The target was a plasmid stabilization protein from Methanomicrobiales.

Target sequence: MTYTLFWTRRSEKDLAKLSADQADRIVTKIESIADDPHRTAEPCEGYPWYHQRVGKYRAVLTIDDTDLKIWVLKVGLRKNVYDR

Starting binder sequence: QKEYFEFYKKSKPIIIKFLEFMAKHPKAVGVNKKLVKKLLKIAKTKDDYTEKEYSDFNKVFSKLFEFIDKEDQ

Structure prediction before any mutation:
């Protein structure tokens, strides 16, 4: 089963701030999980959304198992990336 | 304002899930609970929305996205 990906206007604006190469990496990774998003996306306990890590970035997404839809809500740097 | 238009129409299970979350945590999200409950009924019972209803959806979801930004840190 392949989920259909949707990108909110916010997430598109987030990608537009990145280099083309980095935006492509994020899009490619999210597309790669669309067959089984529950395998790698981490649920946020107590919240109705998931995180998907892509290198130093994180996508916040939702998963609709009824209609097989994924909405990417935002993309941003992981807060603790500079803490390594 | 209209940036969420397709989101509200195409993703009812997700919209309902988020509205339920906001109704349970209205102060934390910064939304009016009465408005959220009204929108929840609208999302469960209608397939198309008036301009006022879209404006109200945008109002509460803007607050939700601000809340997500804070919690994602």
């Amino acid at each position: 089963m392949t989920y259909t990906l949707f990108w909110t206007r916010r997430s598109e604006k987030d990608l537009a701030k990145l280099s083309a190469d980095q935006a492509d990496r994020i899009v490619t990774k999210i597309e790669s999980i669309a067959d089984d998003p529950h395998r790698t996306a981490e649920p946020c306990e107590g919240y109705p959304w998931y995180h998907q890590r892509v290198g130093k970035y994180r996508a916040v997404l939702t998963i609709d198992d009824t209609d097989l839809k994924i909405w990417v809500l935002k993309v941003g740097l992981r807060k603790n990336v500079y803490d390594r | 304002q209209k940036e969420y238009f397709e989101f509200y129409k195409k993703s009812k299970p997700i919209i309902i899930k988020f509205l339920e979350f906001m109704a349970k945590h209205p102060k934390a999200v910064g939304v009016n609970k009465k408005l959220v409950k009204k929108l929840l009924k609208i999302a469960k019972t209608k397939d198309d929305y008036t301009e006022k209803e879209y404006s109200d959806f945008n109002k509460v979801f803007s607050k939700l996205f601000e809340f997500i930004d804070k919690e994602d840190q």

All structures and effects described here come from computational prediction, not from measurement.

## Variant 1: Asp72Thr

With the mutation Asp72Thr in helix 3, the binder was predicted to bind more tightly than the starting design. Threonine gave up salt bridges to target Arg58 and Lys74, but kept a backbone hydrogen bond to Arg58, hydrogen-bonded to Lys74 and rested against Trp49 and Val60. Its methyl group probably suited this partly nonpolar site. This variant became the template for further mutations.

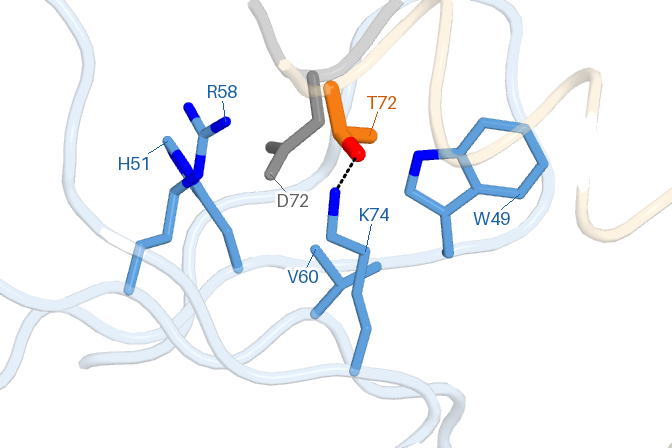
Asp72Thr, with the old side chain in gray, the new one in orange, and target Trp49, His51, Arg58, Val60 and Lys74 in blue. Throughout, dashed lines are the polar contacts of just the one model drawn; only those that persist from model to model count as bonds in the text.

## Variant 2: Phe7Gln and Tyr8Phe

Phe7Gln and Tyr8Phe, in the binder's N-terminal loop, made predicted binding much tighter. Gln7 still touched target Trp71, and added contact with Thr8 and a hydrogen bond to the Arg9 backbone. Tyr8 had lacked a stable partner, whereas Phe8 lay against target Thr8, Trp71 and Leu73. Either mutation could have driven the gain, and both entered the template.

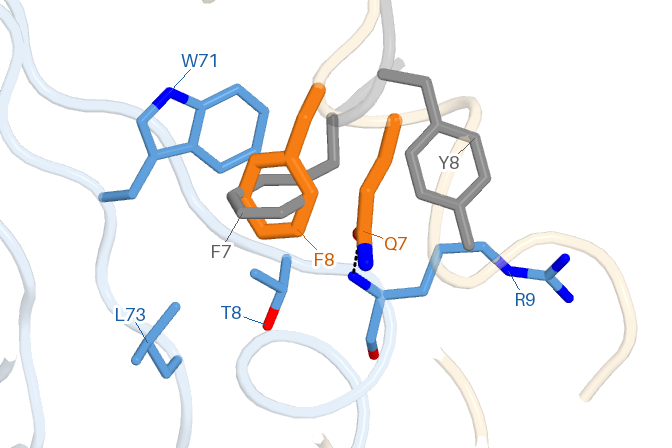
Phe7Gln and Tyr8Phe beside target Thr8, Arg9, Trp71 and Leu73.

## Variant 3: Thr72Asp

The reversion Thr72Asp was predicted to bind more weakly than the template. Aspartate recovered the salt bridges to target Arg58 and Lys74 and hydrogen-bonded to His51, but left Trp49 and Val60. Nonpolar contact again seemed worth more here than charge pairing.

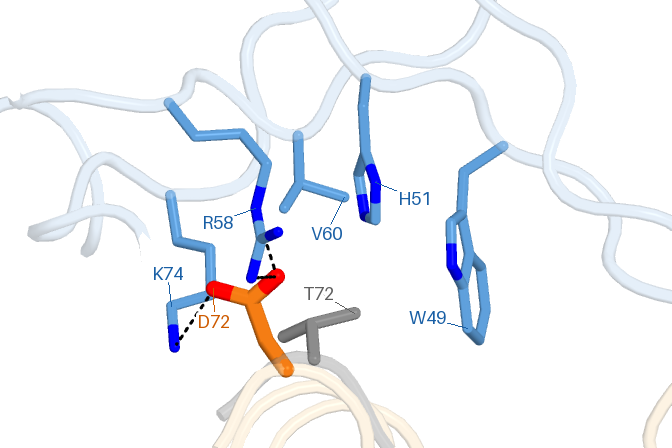
Thr72Asp among target Trp49, His51, Arg58, Val60 and Lys74.

## Variant 4: Asp69Lys

Asp69Lys, in helix 3, greatly weakened predicted binding. The aspartate had formed salt bridges with target Arg10 and Lys74. Lysine removed them and put a positive charge near Arg10, probably turning attraction into repulsion.

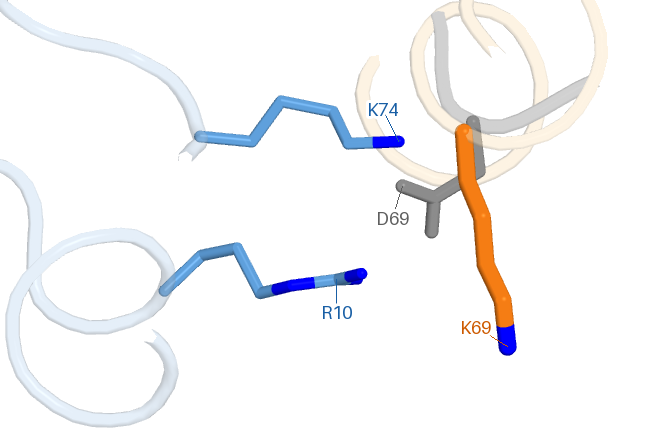
Asp69Lys with target Arg10 and Lys74.

## Variant 5: Glu3Trp and Glu71Leu

A variant with Glu3Trp in the N-terminal loop and Glu71Leu in helix 3 was predicted to bind far more weakly. Trp3 stayed against target Arg9 without the salt bridge, and Leu71 stayed against target Tyr47 and Trp49 without the hydrogen bond to Tyr47. Either polar loss may have mattered.

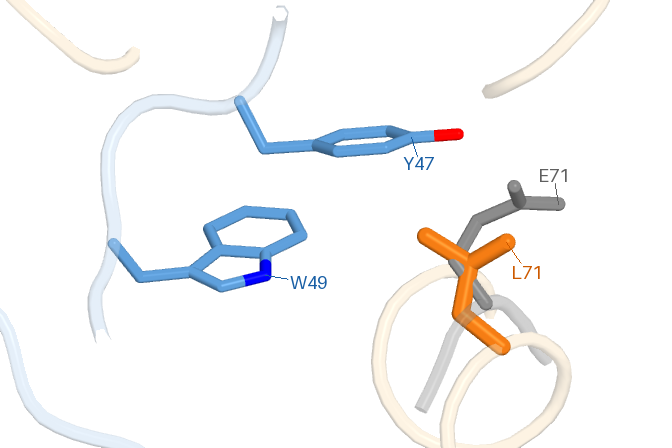
Glu71Leu next to target Tyr47 and Trp49.

## Variant 6: Ser11His and Pro13Asn

Tighter binding was predicted for Ser11His, just before helix 1, combined with Pro13Asn within it. His11 exchanged serine's hydrogen bond to target Trp71 for one to Lys69, and nestled against Phe6, Lys69 and Trp71. Where proline had only touched target Asp64 and Thr66, Asn13 hydrogen-bonded to Asp64 and Asp67, plausibly a better match for this acidic patch. Both mutations joined the template, with their separate effects unknown.

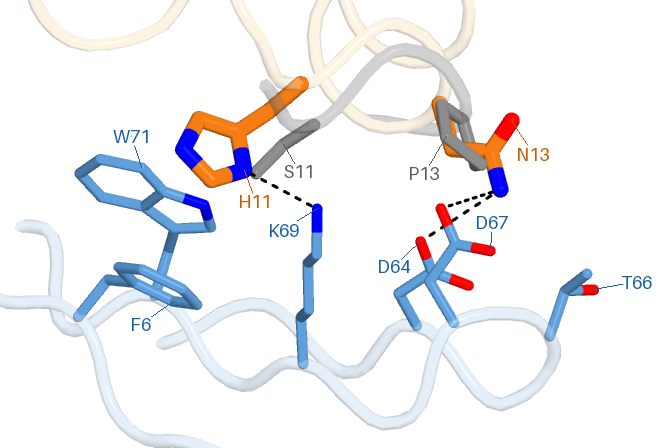
Ser11His and Pro13Asn with target Phe6, Asp64, Thr66, Asp67, Lys69 and Trp71.

## Variant 7: His11Ser and Phe18Leu

Pairing the reversion His11Ser with Phe18Leu in helix 1 weakened predicted binding. Ser11 regained its hydrogen bond to target Trp71 but lost Phe6 and Lys69. The smaller Leu18 still met target Pro48 but no longer reached Thr62 or Leu73, so either mutation could have been responsible.

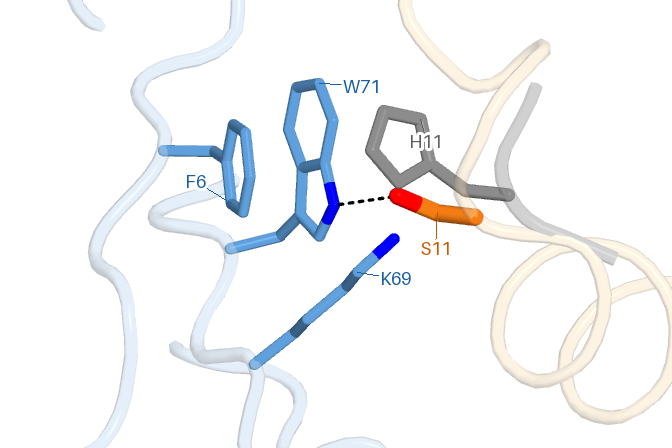
His11Ser near target Phe6, Lys69 and Trp71.

## Variant 8: Phe8Trp and Thr72Ser

With Phe8Trp and Thr72Ser, the binder was predicted to bind much more weakly. Trp8 kept target Thr8 and Trp71 and reached Leu73, which binder Phe18 ceased to touch. Ser72 preserved threonine's hydrogen bonds but lost target Trp49 and Val60. That fitted a role for the methyl group, although the bulkier Trp8 may also have been costly.

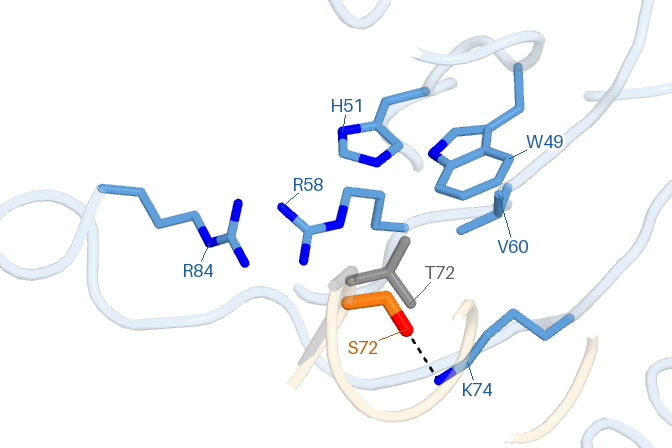
Thr72Ser surrounded by target Trp49, His51, Arg58, Val60 and Lys74.

## Variant 9: Asn13Tyr and Gln73Phe

Predicted binding fell sharply with Asn13Tyr and the C-terminal Gln73Phe. Tyr13 lost the hydrogen bonds to target Asp64 and Asp67. Gln73 had touched only target Lys79, while Phe73 also spread over His51, Arg58, Val60 and Gly76. Elsewhere, binder Glu71 parted from target Tyr47, and binder Lys17 from the target's Ile63 backbone. The broader contact apparently did not repay these losses.

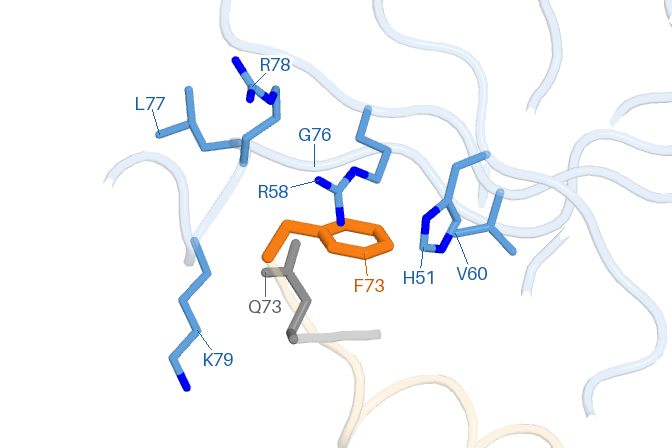
Gln73Phe with target His51, Arg58, Val60, Gly76 and Lys79.

## Variant 10: Phe21Val and Glu71Val

Phe21Val in helix 1, together with Glu71Val, gave much weaker predicted binding. Val21 retained contact with target Tyr47 and Pro48, though with less surface to offer than a ring, and Val71 could not hydrogen-bond to Tyr47. Binder Gln7 and Phe8 also slipped off target Thr8. The cost could not be assigned to either mutation alone.

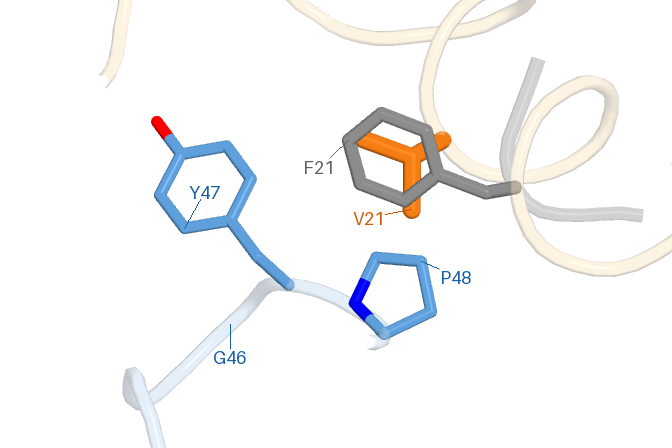
Phe21Val beside target Gly46, Tyr47 and Pro48.

## Variant 11: Phe21Ser

The single mutant Phe21Ser was predicted to bind far more weakly. Serine kept target Pro48 but lost Tyr47, and binder Asn13 came away from target Asp64. This suggested that a large nonpolar side chain against Tyr47 helped hold helix 1 in place.

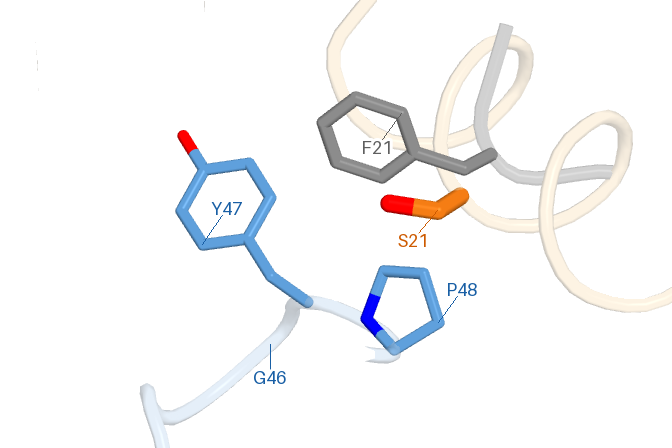
Phe21Ser with target Gly46, Tyr47 and Pro48.

## Variant 12: Asn13Arg and Phe18Leu

Weaker binding was predicted for Asn13Arg with Phe18Leu. Arg13 replaced asparagine's hydrogen bonds with a salt bridge to target Asp64 and a hydrogen bond to Thr66. Leu18 lost target Thr62 and Leu73 and only grazed Pro48. That loss may have outweighed any benefit from arginine, though neither mutation was tested alone.

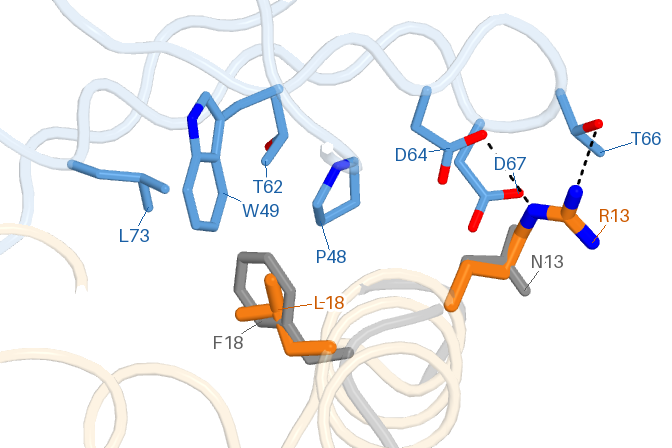
Asn13Arg and Phe18Leu with target Pro48, Thr62, Asp64, Thr66, Asp67 and Leu73.

## Variant 13: Phe8Tyr and Asn13Ile

The combination of Phe8Tyr and Asn13Ile was predicted to bind much more weakly. The binder could not be placed reliably, so no new contacts were available to explain the result. On chemical grounds, isoleucine could not have kept asparagine's side-chain hydrogen bonds to target Asp64 and Asp67.

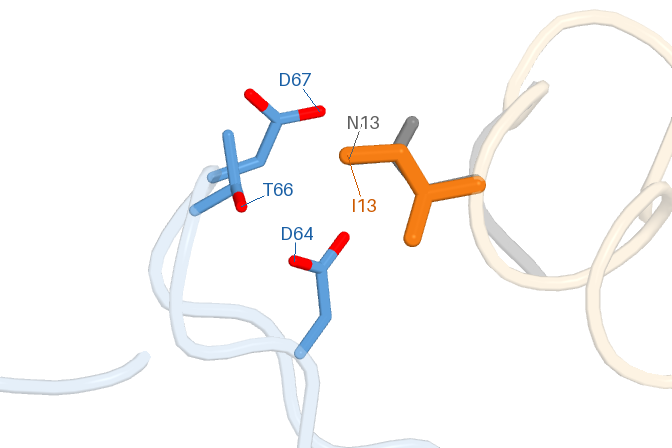
Asn13Ile and target Asp64, Thr66 and Asp67.

## Variant 14: Asn13Ser and Phe21Asp

Asn13Ser and Phe21Asp caused a large drop in predicted binding. Ser13 still hydrogen-bonded to target Asp64 and Asp67, but Asp21 lost target Tyr47, and binder Lys17 let go of target Pro48 and Ile63. Given the result for Phe21Ser, removal of the ring was the likelier cause.

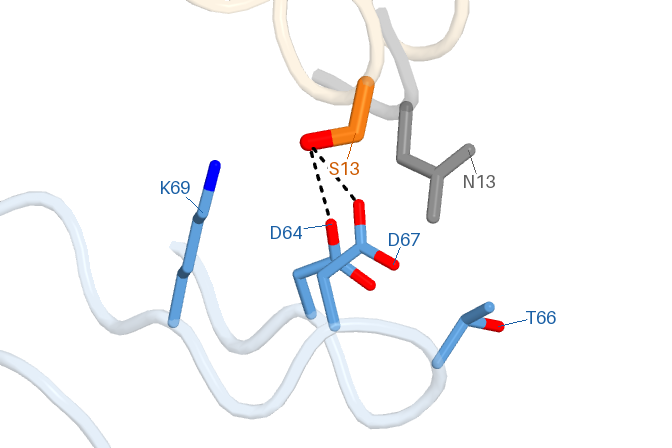
Asn13Ser near target Asp64, Thr66, Asp67 and Lys69.

## Variant 15: Gln7Pro

With Gln7Pro, the binder was predicted to bind more weakly. Proline touched target Arg9, but gave up glutamine's contact with Thr8 and its hydrogen bond to the Arg9 backbone. Binder Asn13 also lost target Asp64. The glutamine amide therefore appeared to help anchor the loop.

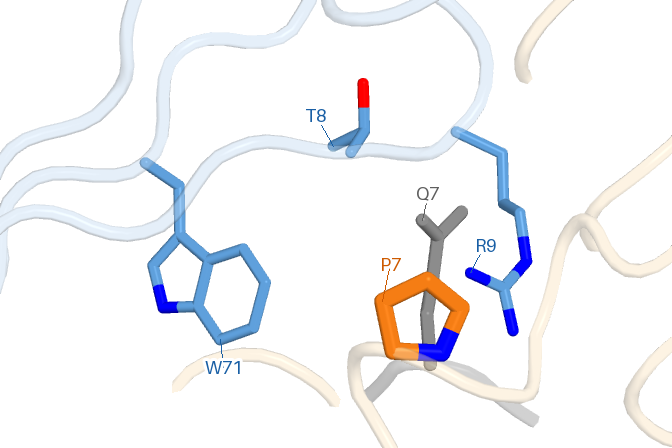
Gln7Pro beside target Thr8, Arg9 and Trp71.

## Variant 16: Phe8Tyr and Phe18Leu

Phe8Tyr with Phe18Leu left predicted binding far weaker. As in the starting design, Tyr8 found no lasting contact, perhaps because its hydroxyl was poorly accommodated, and binder Gln7 lost target Thr8 and Arg9. Leu18 kept target Pro48 but traded Thr62 and Leu73 for Trp49 and Trp71. The drop exceeded those of the other Leu18 variants, hinting that Tyr8 contributed.

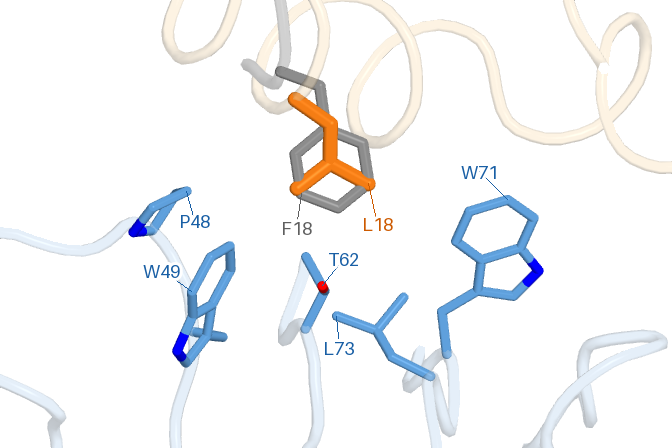
Phe18Leu among target Pro48, Trp49, Thr62, Trp71 and Leu73.

## What the predictions favored

The best design was variant 6, which carried Phe7Gln, Tyr8Phe, Ser11His, Pro13Asn and Asp72Thr. It was predicted to bind much more tightly than the starting design, with a confidently modelled interface.

Final binder sequence: QKEYFEQFKKHKNIIIKFLEFMAKHPKAVGVNKKLVKKLLKIAKTKDDYTEKEYSDFNKVFSKLFEFIDKETQ

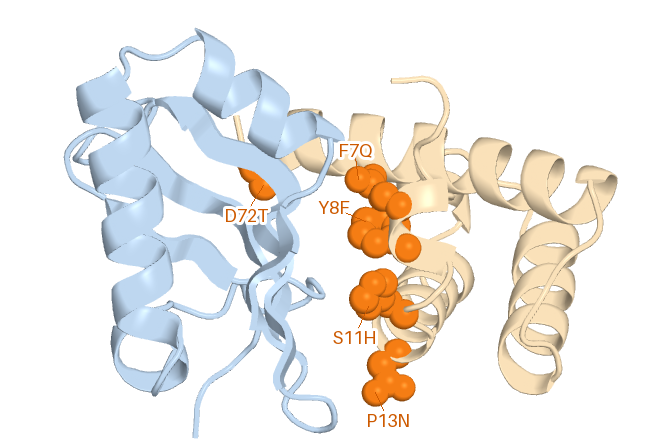
The final complex, with the target in pale blue, the binder in pale orange and side chains that differ from the start as orange spheres.

The predictions favored a binder that covered the target's nonpolar surface and matched the polar groups around it. Single mutations gave the clearest support to four binder residues: an aromatic Phe21 against target Tyr47 and Pro48, an acidic Asp69 for target Arg10 and Lys74, a Gln7 bonded to the target's Arg9 backbone, and a Thr72 that combined hydrogen bonding with nonpolar contact at target Trp49 and Val60.

Paired mutations gave less direct support to phenylalanines at binder positions 8 and 18, the first against target Thr8 and Trp71 and the second across Pro48, Thr62 and Leu73. They also favored hydrogen-bonding side chains: His11 for target Lys69, Asn13 for target Asp64 and Asp67, and Glu71 for target Tyr47.

In the binder, the predictions argued against a positive charge at 69, small or polar residues at 21, proline at 7 and aspartate at 72, and more tentatively against tyrosine at 8 and leucine at 18. Variants that replaced the polar residues at 3, 13 or 71 with hydrophobic ones all fared much worse in prediction.